The starting design is a 68-residue helical minibinder against a PilZ domain-containing protein from Bacillales. Computed structures and assessments of the interface, rather than experiments, lie behind every contact and outcome described here.

Target sequence: MAMNSNDASRNHIRLRFTEGVKAELRLISKDGQLLTPSTTTVLLLNLSQNGLCFLSGLQLPIQSNYLVEFRMTISNVQIMIRGRIVWNLKQDNQFAHGVLFECSNTLRSLIIGVMNQEILESQPQQKKIHYLYSRLLNTKRLYYSS

Starting design: SRREFLRRLREALDQLPPSMSDAERAARLRAVVPGSPNPDLKGRLETALDNGDVDIAIDIADFYLDQN

Backbone model:
Amino acid sequence: MAMNSNDASRNHIRLRFTEGVKAELRLISKDGQLLTPSTTTVLLLNLSQNGLCFLSGLQLPIQSNYLVEFRMTISNVQIMIRGRIVWNLKQDNQFAHGVLFECSNTLRSLIIGVMNQEILESQPQQKKIHYLYSRLLNTKRLYYSS
Amino acid sequence: SRREFLRRLREALDQLPPSMSDAERAARLRAVVPGSPNPDLKGRLETALDNGDVDIAIDIADFYLDQN
């Protein structure tokens, strides 16, 4: 395949969370059964349509025997998504993990929309355009200040 | 030095244009790996590259640079 100026994989942005975003993590078997009795809070460091990176005090192995599931709220939208850990790295007294999502195209589109919304919230001039876009998509946002 | 390695790693990542093949991207990134002052990072990068997972290797490197 000849490389175009806009390769689809290279058009994807990665949203970085400077202070991190808390997410609830749980382990799910490949057939969908919950493997842990409760969730564990982890810190998300970045997000793209294809995956995320998180910090945890627990080192989760790179393997295909189970999925990790995250519940997080970004730009006042709750997202629940599953993926596989594809790398980890020791970071001081914690472990960073890279996750590749296993999700429908519908959920990928939602993630793209939420990422664009979060980017616009960090750029005041873009906030007005984002508000109109959110209204047209019938999305209620709670991030508007007092 | 650690600072010199970070500079070389950033430089290598910046020189991976969209038109470059995965094999060439892997080769350029692999050239920087021996200079890593962090054995865990070195091992993860080598494993990803040895598995042919160049995008994973780039993700690891980019994360490391972001965190310094």
């Amino acid at each position: 395949m000849a490389m175009n100026s806009n390769d689809a994989s290279r058009n994807h942005i990665r949203l970085r969370f400077t202070e991190g975003v808390k997410a609830e993590l749980r382990l799910i078997s490949k057939d969908g059964q919950l493997l842990t009795p409760s969730t564990t809070t982890v810190l998300l460091l970045n997000l793209s349509q294809n995956g995320l990176c998180f910090l945890s005090g627990l080192q989760l192995p790179i393997q295909s025997n189970y999925l990790v599931e995250f519940r997080m709220t970004i730009s006042n939208v709750q997202i629940m998504i599953r993926g596989r850990i594809v790398w980890n790295l020791k970071q001081d007294n914690q472990f960073a993990h890279g996750v590749l999502f296993e999700c429908s195209n519908t959920l990928r589109s939602l993630i793209i929309g939420v990422m664009n919304q979060e980017i616009l919230e960090s750029q005041p001039q873009q906030k007005k355009i984002h508000y109109l876009y959110s209204r047209l998509l019938n999305t209620k946002r709670l991030y508007y200040s007092s | 030095s650690r600072r010199e390695f970070l500079r070389r790693l950033r430089e290598a990542l910046d020189q991976l244009p969209p038109s470059m093949s995965d094999a060439e991207r892997a080769a350029r990134l692999r050239a920087v790996v021996p200079g890593s002052p962090n054995p865990d990072l070195k091992g993860r990068l080598e494993t990803a590259l040895d598995n042919g997972d160049v995008d994973i290797a780039i993700d690891i490197a980019d994360f490391y640079l972001d965190q310094n």

The binder lays helices 3 and 4 across the target's strands. From helix 3, Asp40, Leu41 and Arg44 meet the target's Asn88 to Lys90. From helix 4, Ile56, Ile60 and Phe63 gather around the target's Trp87, while Asp59 pairs with the target's Arg14, and Asp62 and Asp66 with its Arg16.

Each design is made from the reference, the best so far, and replaces it only by improving on it.

Binder Ile56, in helix 4, rests against the target's Val86 and Trp87. Is the I56R design predicted to out-bind the reference?

Prediction: No, it falls far short. It has no dependable placement on the target. Arginine probably brings a charge that is costly to bury against these two nonpolar side chains.

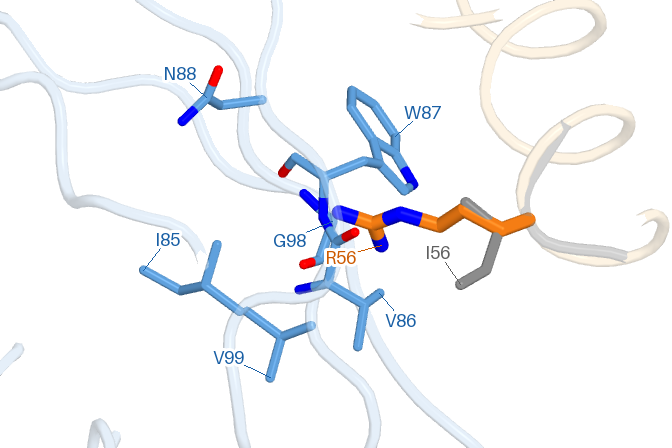
I56R overlaid on the earlier pose near target Val86, Trp87 and Asn88, with the old side chain gray, the new one orange and target residues blue. The close-ups each come from a single predicted structure, whose polar contacts are dashed; only those that persist from model to model count as bonds in the text.

I56A puts a lone methyl group at that same position beside Val86 and Trp87. Does the design gain or lose predicted affinity?

Prediction: It loses affinity. Its position is also uncertain. Alanine is nonpolar but likely too small to cover the patch, so size seems to matter along with chemistry.

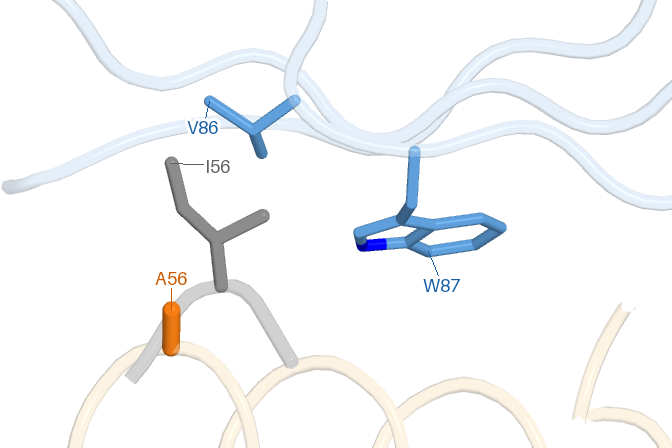
I56A beside target Val86 and Trp87.

Binder Leu41 in helix 3 leans on the target's Leu89, which binder Tyr64 in helix 4 only grazes. With L41I and Y64F, is the binder expected to become less sticky?

Prediction: Yes, less sticky. No reliable arrangement emerges. Isoleucine branches closer to the backbone and may fit Leu89 less well, but the loss of tyrosine's hydroxyl could also contribute.

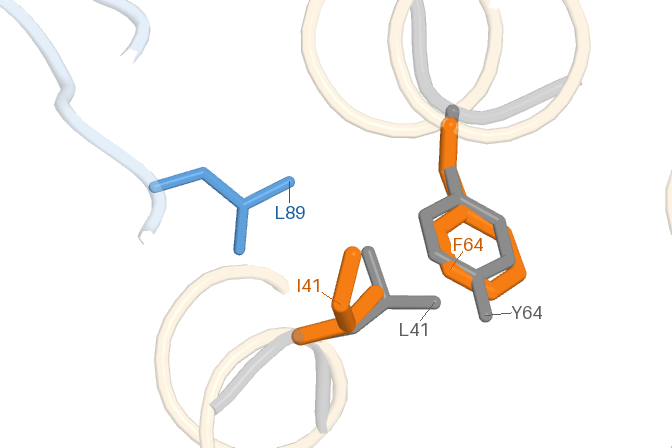
L41I and Y64F overlaid on the earlier pose near target Leu89.

Binder Phe63 nestles among the target's Leu45, Cys53, Trp87, Leu89, Gln91 and Ala96, and binder Gln67, one turn along, brushes Gln91. Which way does modelled binding move with F63M and Q67K?

Prediction: Downward, binding deteriorates. The new contacts cannot be read with confidence. Flexible methionine may be a poor substitute for a flat ring, though its effect cannot be separated from the lysine's.

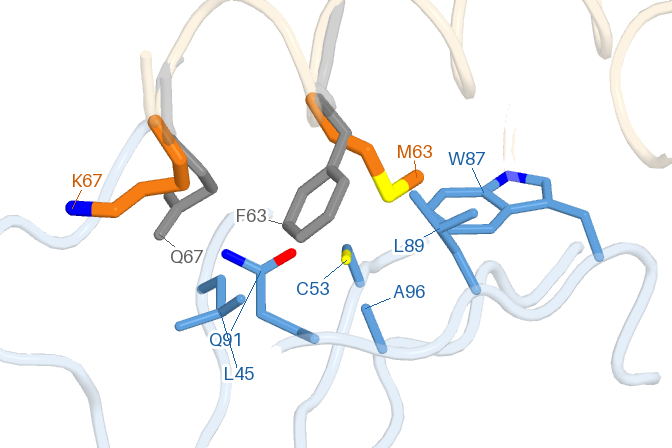
F63M and Q67K overlaid on the earlier pose near target Trp87, Leu89 and Gln91.

Binder Pro18, in a loop, makes glancing contact with the target's Met3. Can the P18F design beat the reference in predicted binding?

Prediction: No, it roughly ties and is not kept. The binder shifts, and Phe18 settles against the target's Leu136 and Leu137. New nonpolar contact does not guarantee a gain; the loop's lost rigidity may offset it.

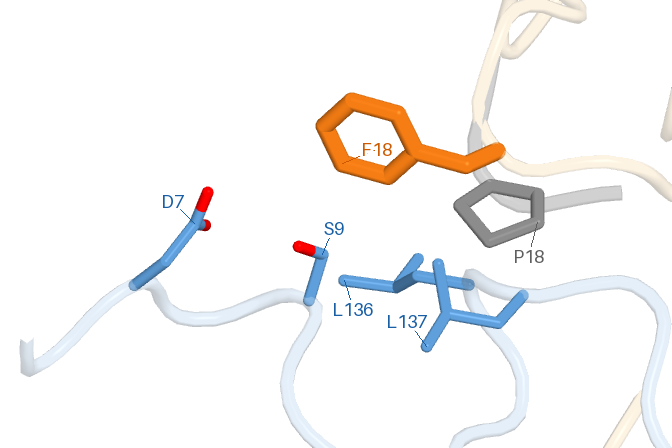
P18F near target Leu136 and Leu137, with the old binder overlaid on the new pose.

Binder Arg44 in helix 3 lies against the target's Asn88, hydrogen bonding to its side chain and backbone, while Phe63 fills the pocket beside Trp87. Do R44K and F63K together raise or lower predicted affinity?

Prediction: They lower it greatly. The binder finds no convincing seat. Burying lysine's charge in the largely nonpolar pocket is a plausible cause, although this pair alone cannot establish that.

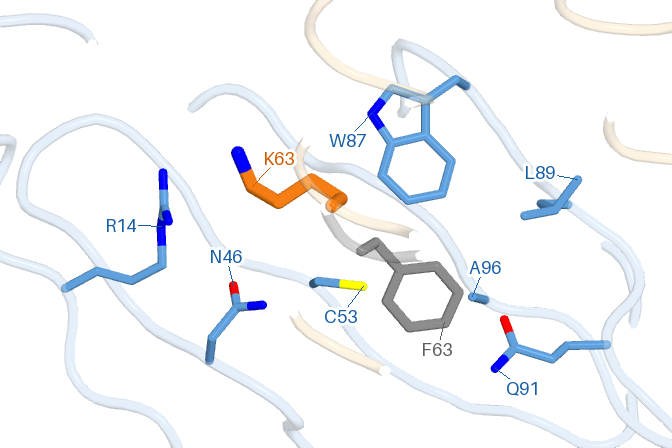
F63K near target Cys53, Trp87, Leu89 and Ala96.

Binder Arg25 in helix 2 has no lasting target contact, whereas Phe63 occupies the Trp87 pocket. Should R25S with F63H make the modelled binder less sticky?

Prediction: No, it becomes stickier, and this design is the new reference. Ser25 makes no steady contact either. In a shifted pose, His63 touches Cys53, Trp87 and Ala96 and hydrogen bonds to Gln91. Binder Gln67 also gains a hydrogen bond to Gln91, and binder Asp59 now lies against Trp87 and bonds to it. A ring with polar atoms may suit a pocket with a polar rim, though R25S could share the credit.

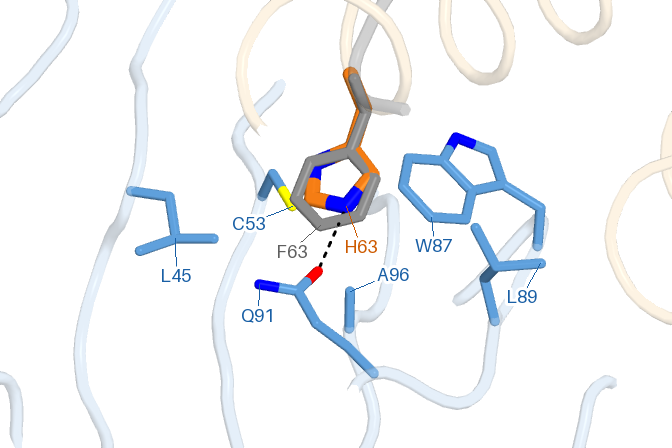
F63H among target Cys53, Trp87, Gln91 and Ala96.

Binder Asp40 in helix 3 touches the target's Leu89 and hydrogen bonds to the backbone of Lys90. In which direction does D40E move predicted binding?

Prediction: Neither, to any clear degree, so Asp40 stays. Glu40 preserves both interactions and adds contact with Lys90, while binder Arg44 stops nestling against Asn88. The longer acid apparently does the same job.

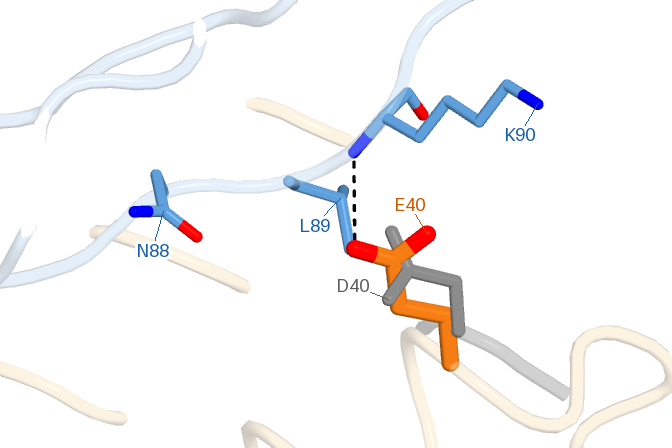
D40E beside target Asn88, Leu89 and Lys90.

Neither binder Pro37, in a loop, nor Lys42, in helix 3, touches the target consistently. Is a design with P37E and K42R expected to out-bind the reference?

Prediction: Yes, and both changes enter the reference. The pose shifts, yet neither new residue makes steady contact, so the contacts do not explain the gain. An effect on the binder's own fold is possible.

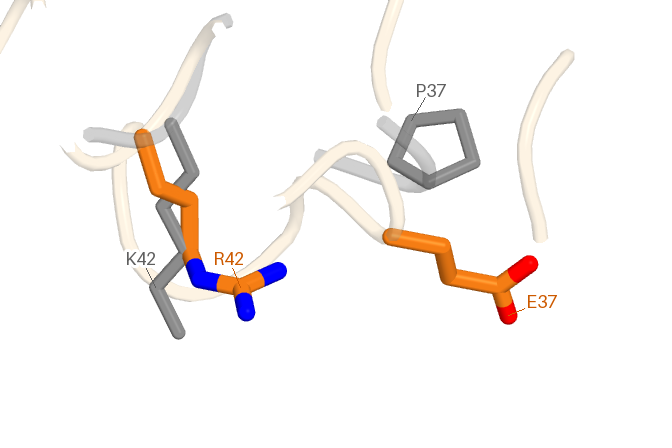
P37E and K42R, with no target residue close enough to draw.

L41A shortens the binder leucine that leans on the target's Leu89. Is predicted affinity gained or lost?

Prediction: It is lost, by a wide margin. Ala41 scarcely reaches Leu89, the binder moves, and its Arg44 comes to rest on Leu89 instead of Asn88. This single change suggests that leucine's bulk helps anchor helix 3.

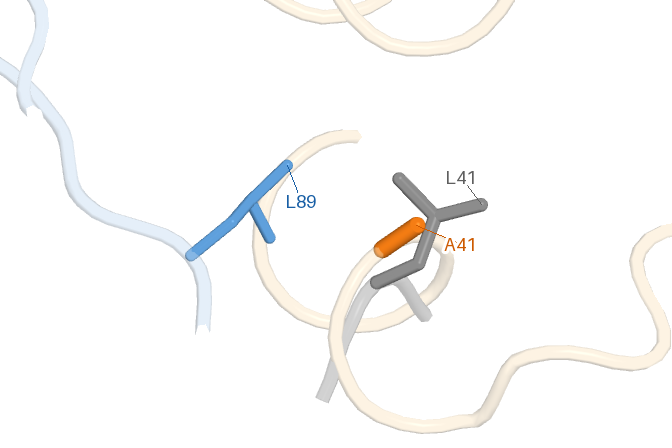
L41A beside target Leu89.

In helix 4, binder Asp55 touches the target's Met3 and forms a salt bridge with Arg10, while Gln67 lies against Gln91 and hydrogen bonds to it. With D55A and Q67I, does predicted stickiness decline?

Prediction: Yes, steeply. Ala55 only skims Ser9, Arg10 and His12. Ile67 moves in against Leu45, Cys53 and Trp87, bonding to Gln91 through its backbone. Helix 3 finds other contacts, but its Asp40 and Leu41 leave Leu89, and the bond to Lys90 disappears. The missing salt bridge and the displaced pose could both be responsible.

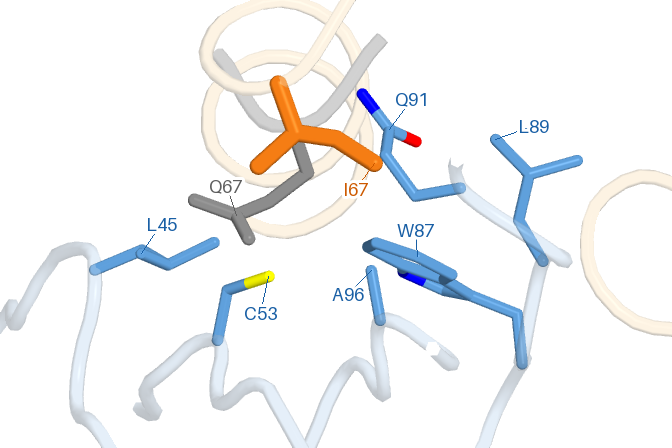
Q67I near target Leu45, Cys53, Trp87 and Gln91, with the old binder overlaid on the new pose.

Binder Arg44 lies against the target's Asn88 and hydrogen bonds to its side chain and backbone. Which way does R44K alone send modelled binding?

Prediction: Upward, binding improves, and Lys44 joins the reference. It retains both hydrogen bonds with less packing. The pose shifts, and binder Asp62 loses its salt bridge to Arg16. These contacts do not account for the gain, though the slimmer donor may let the helices settle better. The result also points to F63K as the likelier problem in the earlier pair.

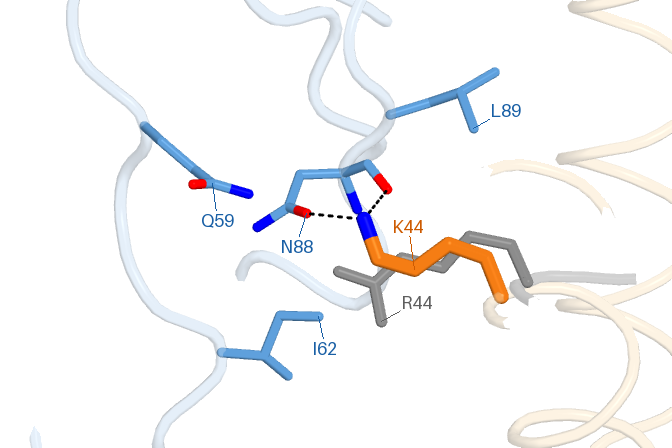
R44K near target Gln59, Ile62, Asn88 and Leu89.

In helix 4, binder Val54 brushes the target's Arg10, and Ile58 sits against Arg10 and Arg141. Can V54E with I58L surpass the reference's predicted binding?

Prediction: No, it falls well behind. No trustworthy pose results. Glutamate beside arginine looks attractive, but it may compete with the binder's neighboring acids, or leucine may fit the arginines less well than isoleucine.

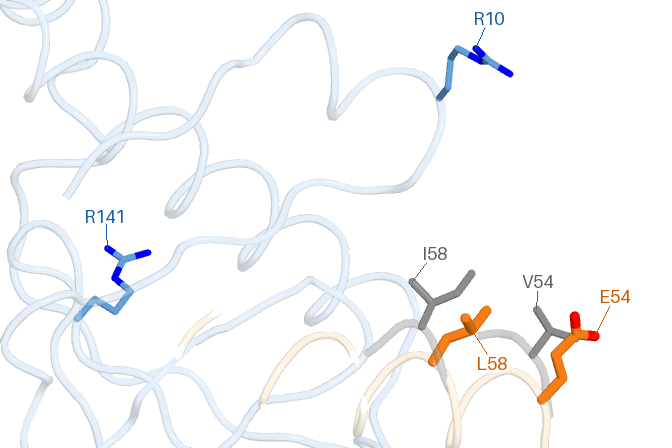
V54E and I58L near target Arg10 and Arg141.

Binder Ser21, in a loop, grazes the target's Asn6. Binder Asp62 now lies against Arg141 and Tyr143, with a salt bridge to the first and a hydrogen bond to the second. Do S21L and D62L add or remove predicted affinity?

Prediction: They remove a great deal. The binder's placement becomes doubtful. Leucine can make neither of Asp62's polar interactions, a likely cause, though the loop change may add to the loss.

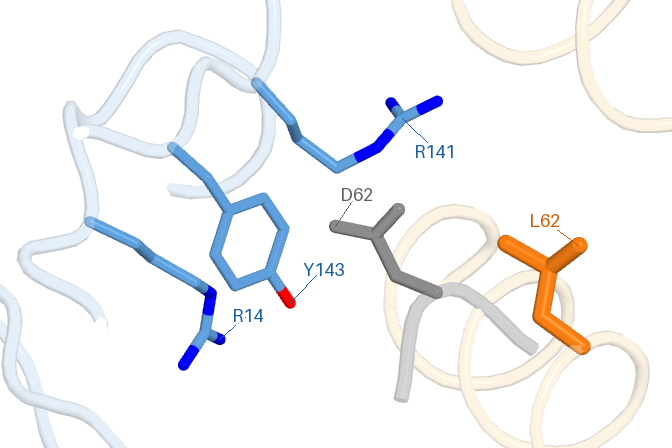
D62L overlaid on the earlier pose near target Arg14, Arg141 and Tyr143.

Binder Ser25 in helix 2 now lightly touches the target's Arg10. Is the binder expected to be less sticky with S25P?

Prediction: Yes, less sticky. Pro25 still grazes Arg10, and binder His63 gains contact with Cys53, but binder Asp62 loses its hold on Tyr143. Proline lacks a backbone amide hydrogen and may distort the helix, with effects reaching across the interface.

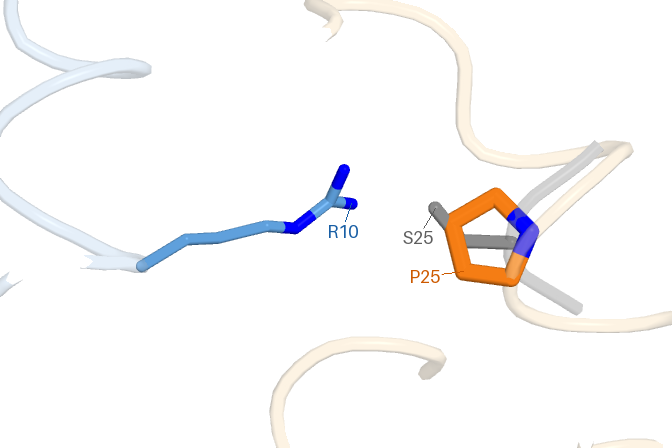
S25P near target Arg10.

Binder Leu41 contacts the target's Leu89, and binder Gln67 touches and hydrogen bonds to Gln91. What direction does predicted binding take with L41V and Q67H?

Prediction: Downward. Val41 still meets Leu89 and His67 still meets Gln91, but the hydrogen bond is gone. Either that loss or valine's shorter reach could explain the decline.

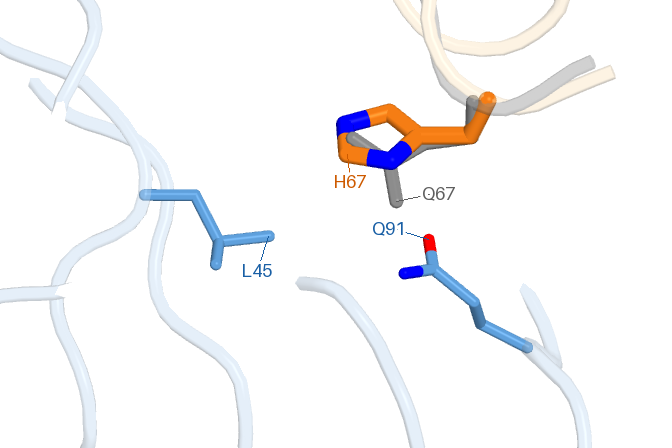
Q67H near target Leu45 and Gln91.

S25L replaces the binder serine at the edge of the target's Arg10. Is this design predicted to out-bind the reference?

Prediction: No, it falls far short. Its pose is too uncertain to reveal why. A bulky nonpolar group may be awkward beside Arg10 and the binder acids that pair with it.

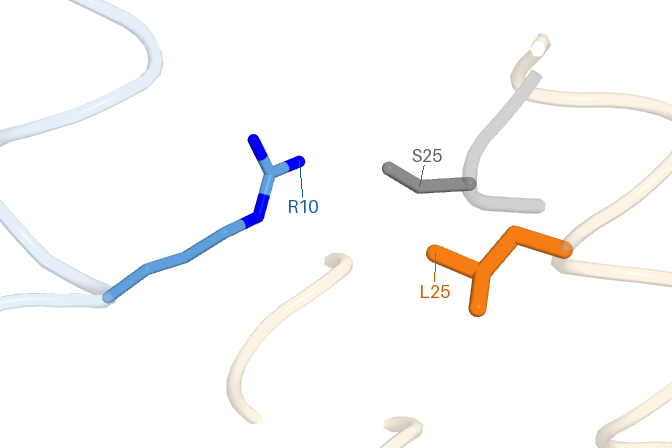
S25L overlaid on the earlier pose near target Arg10.

Binder Asp40 touches the target's Leu89 and bonds to the Lys90 backbone, while binder Ile58 sits against Arg10 and Arg141. Does predicted affinity rise or fall with D40V and I58Y?

Prediction: It falls sharply. No settled arrangement appears. Valine's side chain cannot hydrogen bond, and tyrosine may crowd the arginines, so either change could be responsible.

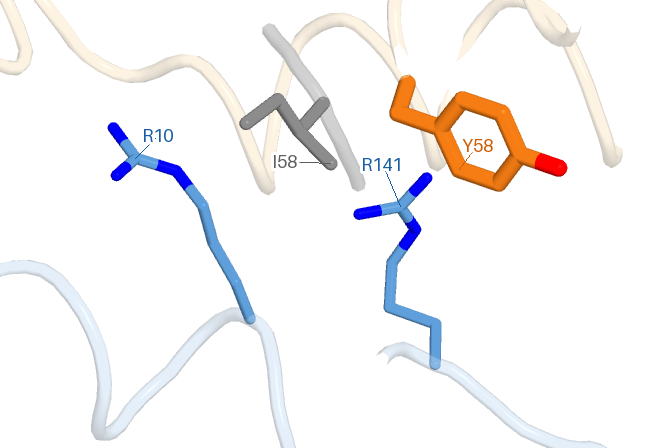
I58Y overlaid on the earlier pose near target Arg10 and Arg141.

The best design overall carries R25S, P37E, K42R, R44K and F63H. It is predicted to bind far better than the start, with a confidently modelled interface.

Final design: SRREFLRRLREALDQLPPSMSDAESAARLRAVVPGSENPDLRGKLETALDNGDVDIAIDIADHYLDQN

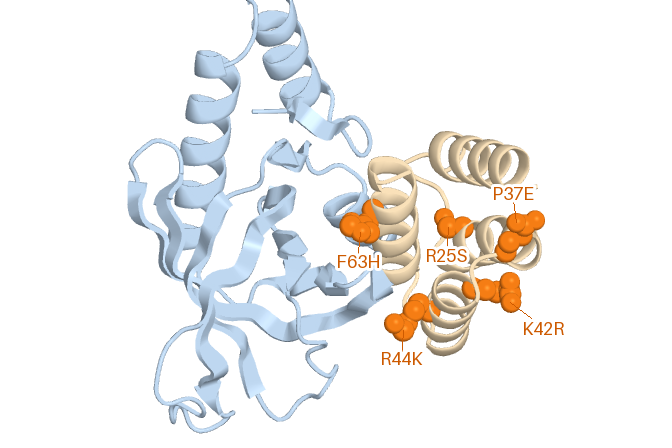
The final complex, with the target pale blue, the binder pale orange and side chains that differ from the start as orange spheres.

The predictions favor a nonpolar center with polar partners around it. Binder Ile56 and Ile60 cover the target's Val86 and Trp87 patch, and Leu41 covers Leu89. Single changes support keeping the bulk at 41 and 56 and avoiding charge at 56. At 63, designs with a ring fare best, especially with histidine, which reaches Gln91 alongside binder Gln67. Helix 3 is best served by an acid at 40 for the Lys90 backbone and lysine at 44 for Asn88.

The target's arginines are met by acids: binder Asp22 and Asp55 at Arg10, Asp59 at Arg14, Asp62 at Arg141 and Tyr143, and Asp66 at Arg16. Binder Ile58 fits against Arg10 and Arg141, and serine is preferred to proline or leucine at 25. Although the evidence comes from paired changes, the predictions also discourage replacing Ile58, putting lysine at 63, or trading the polar side chains at 40, 55, 62 and 67 for nonpolar ones.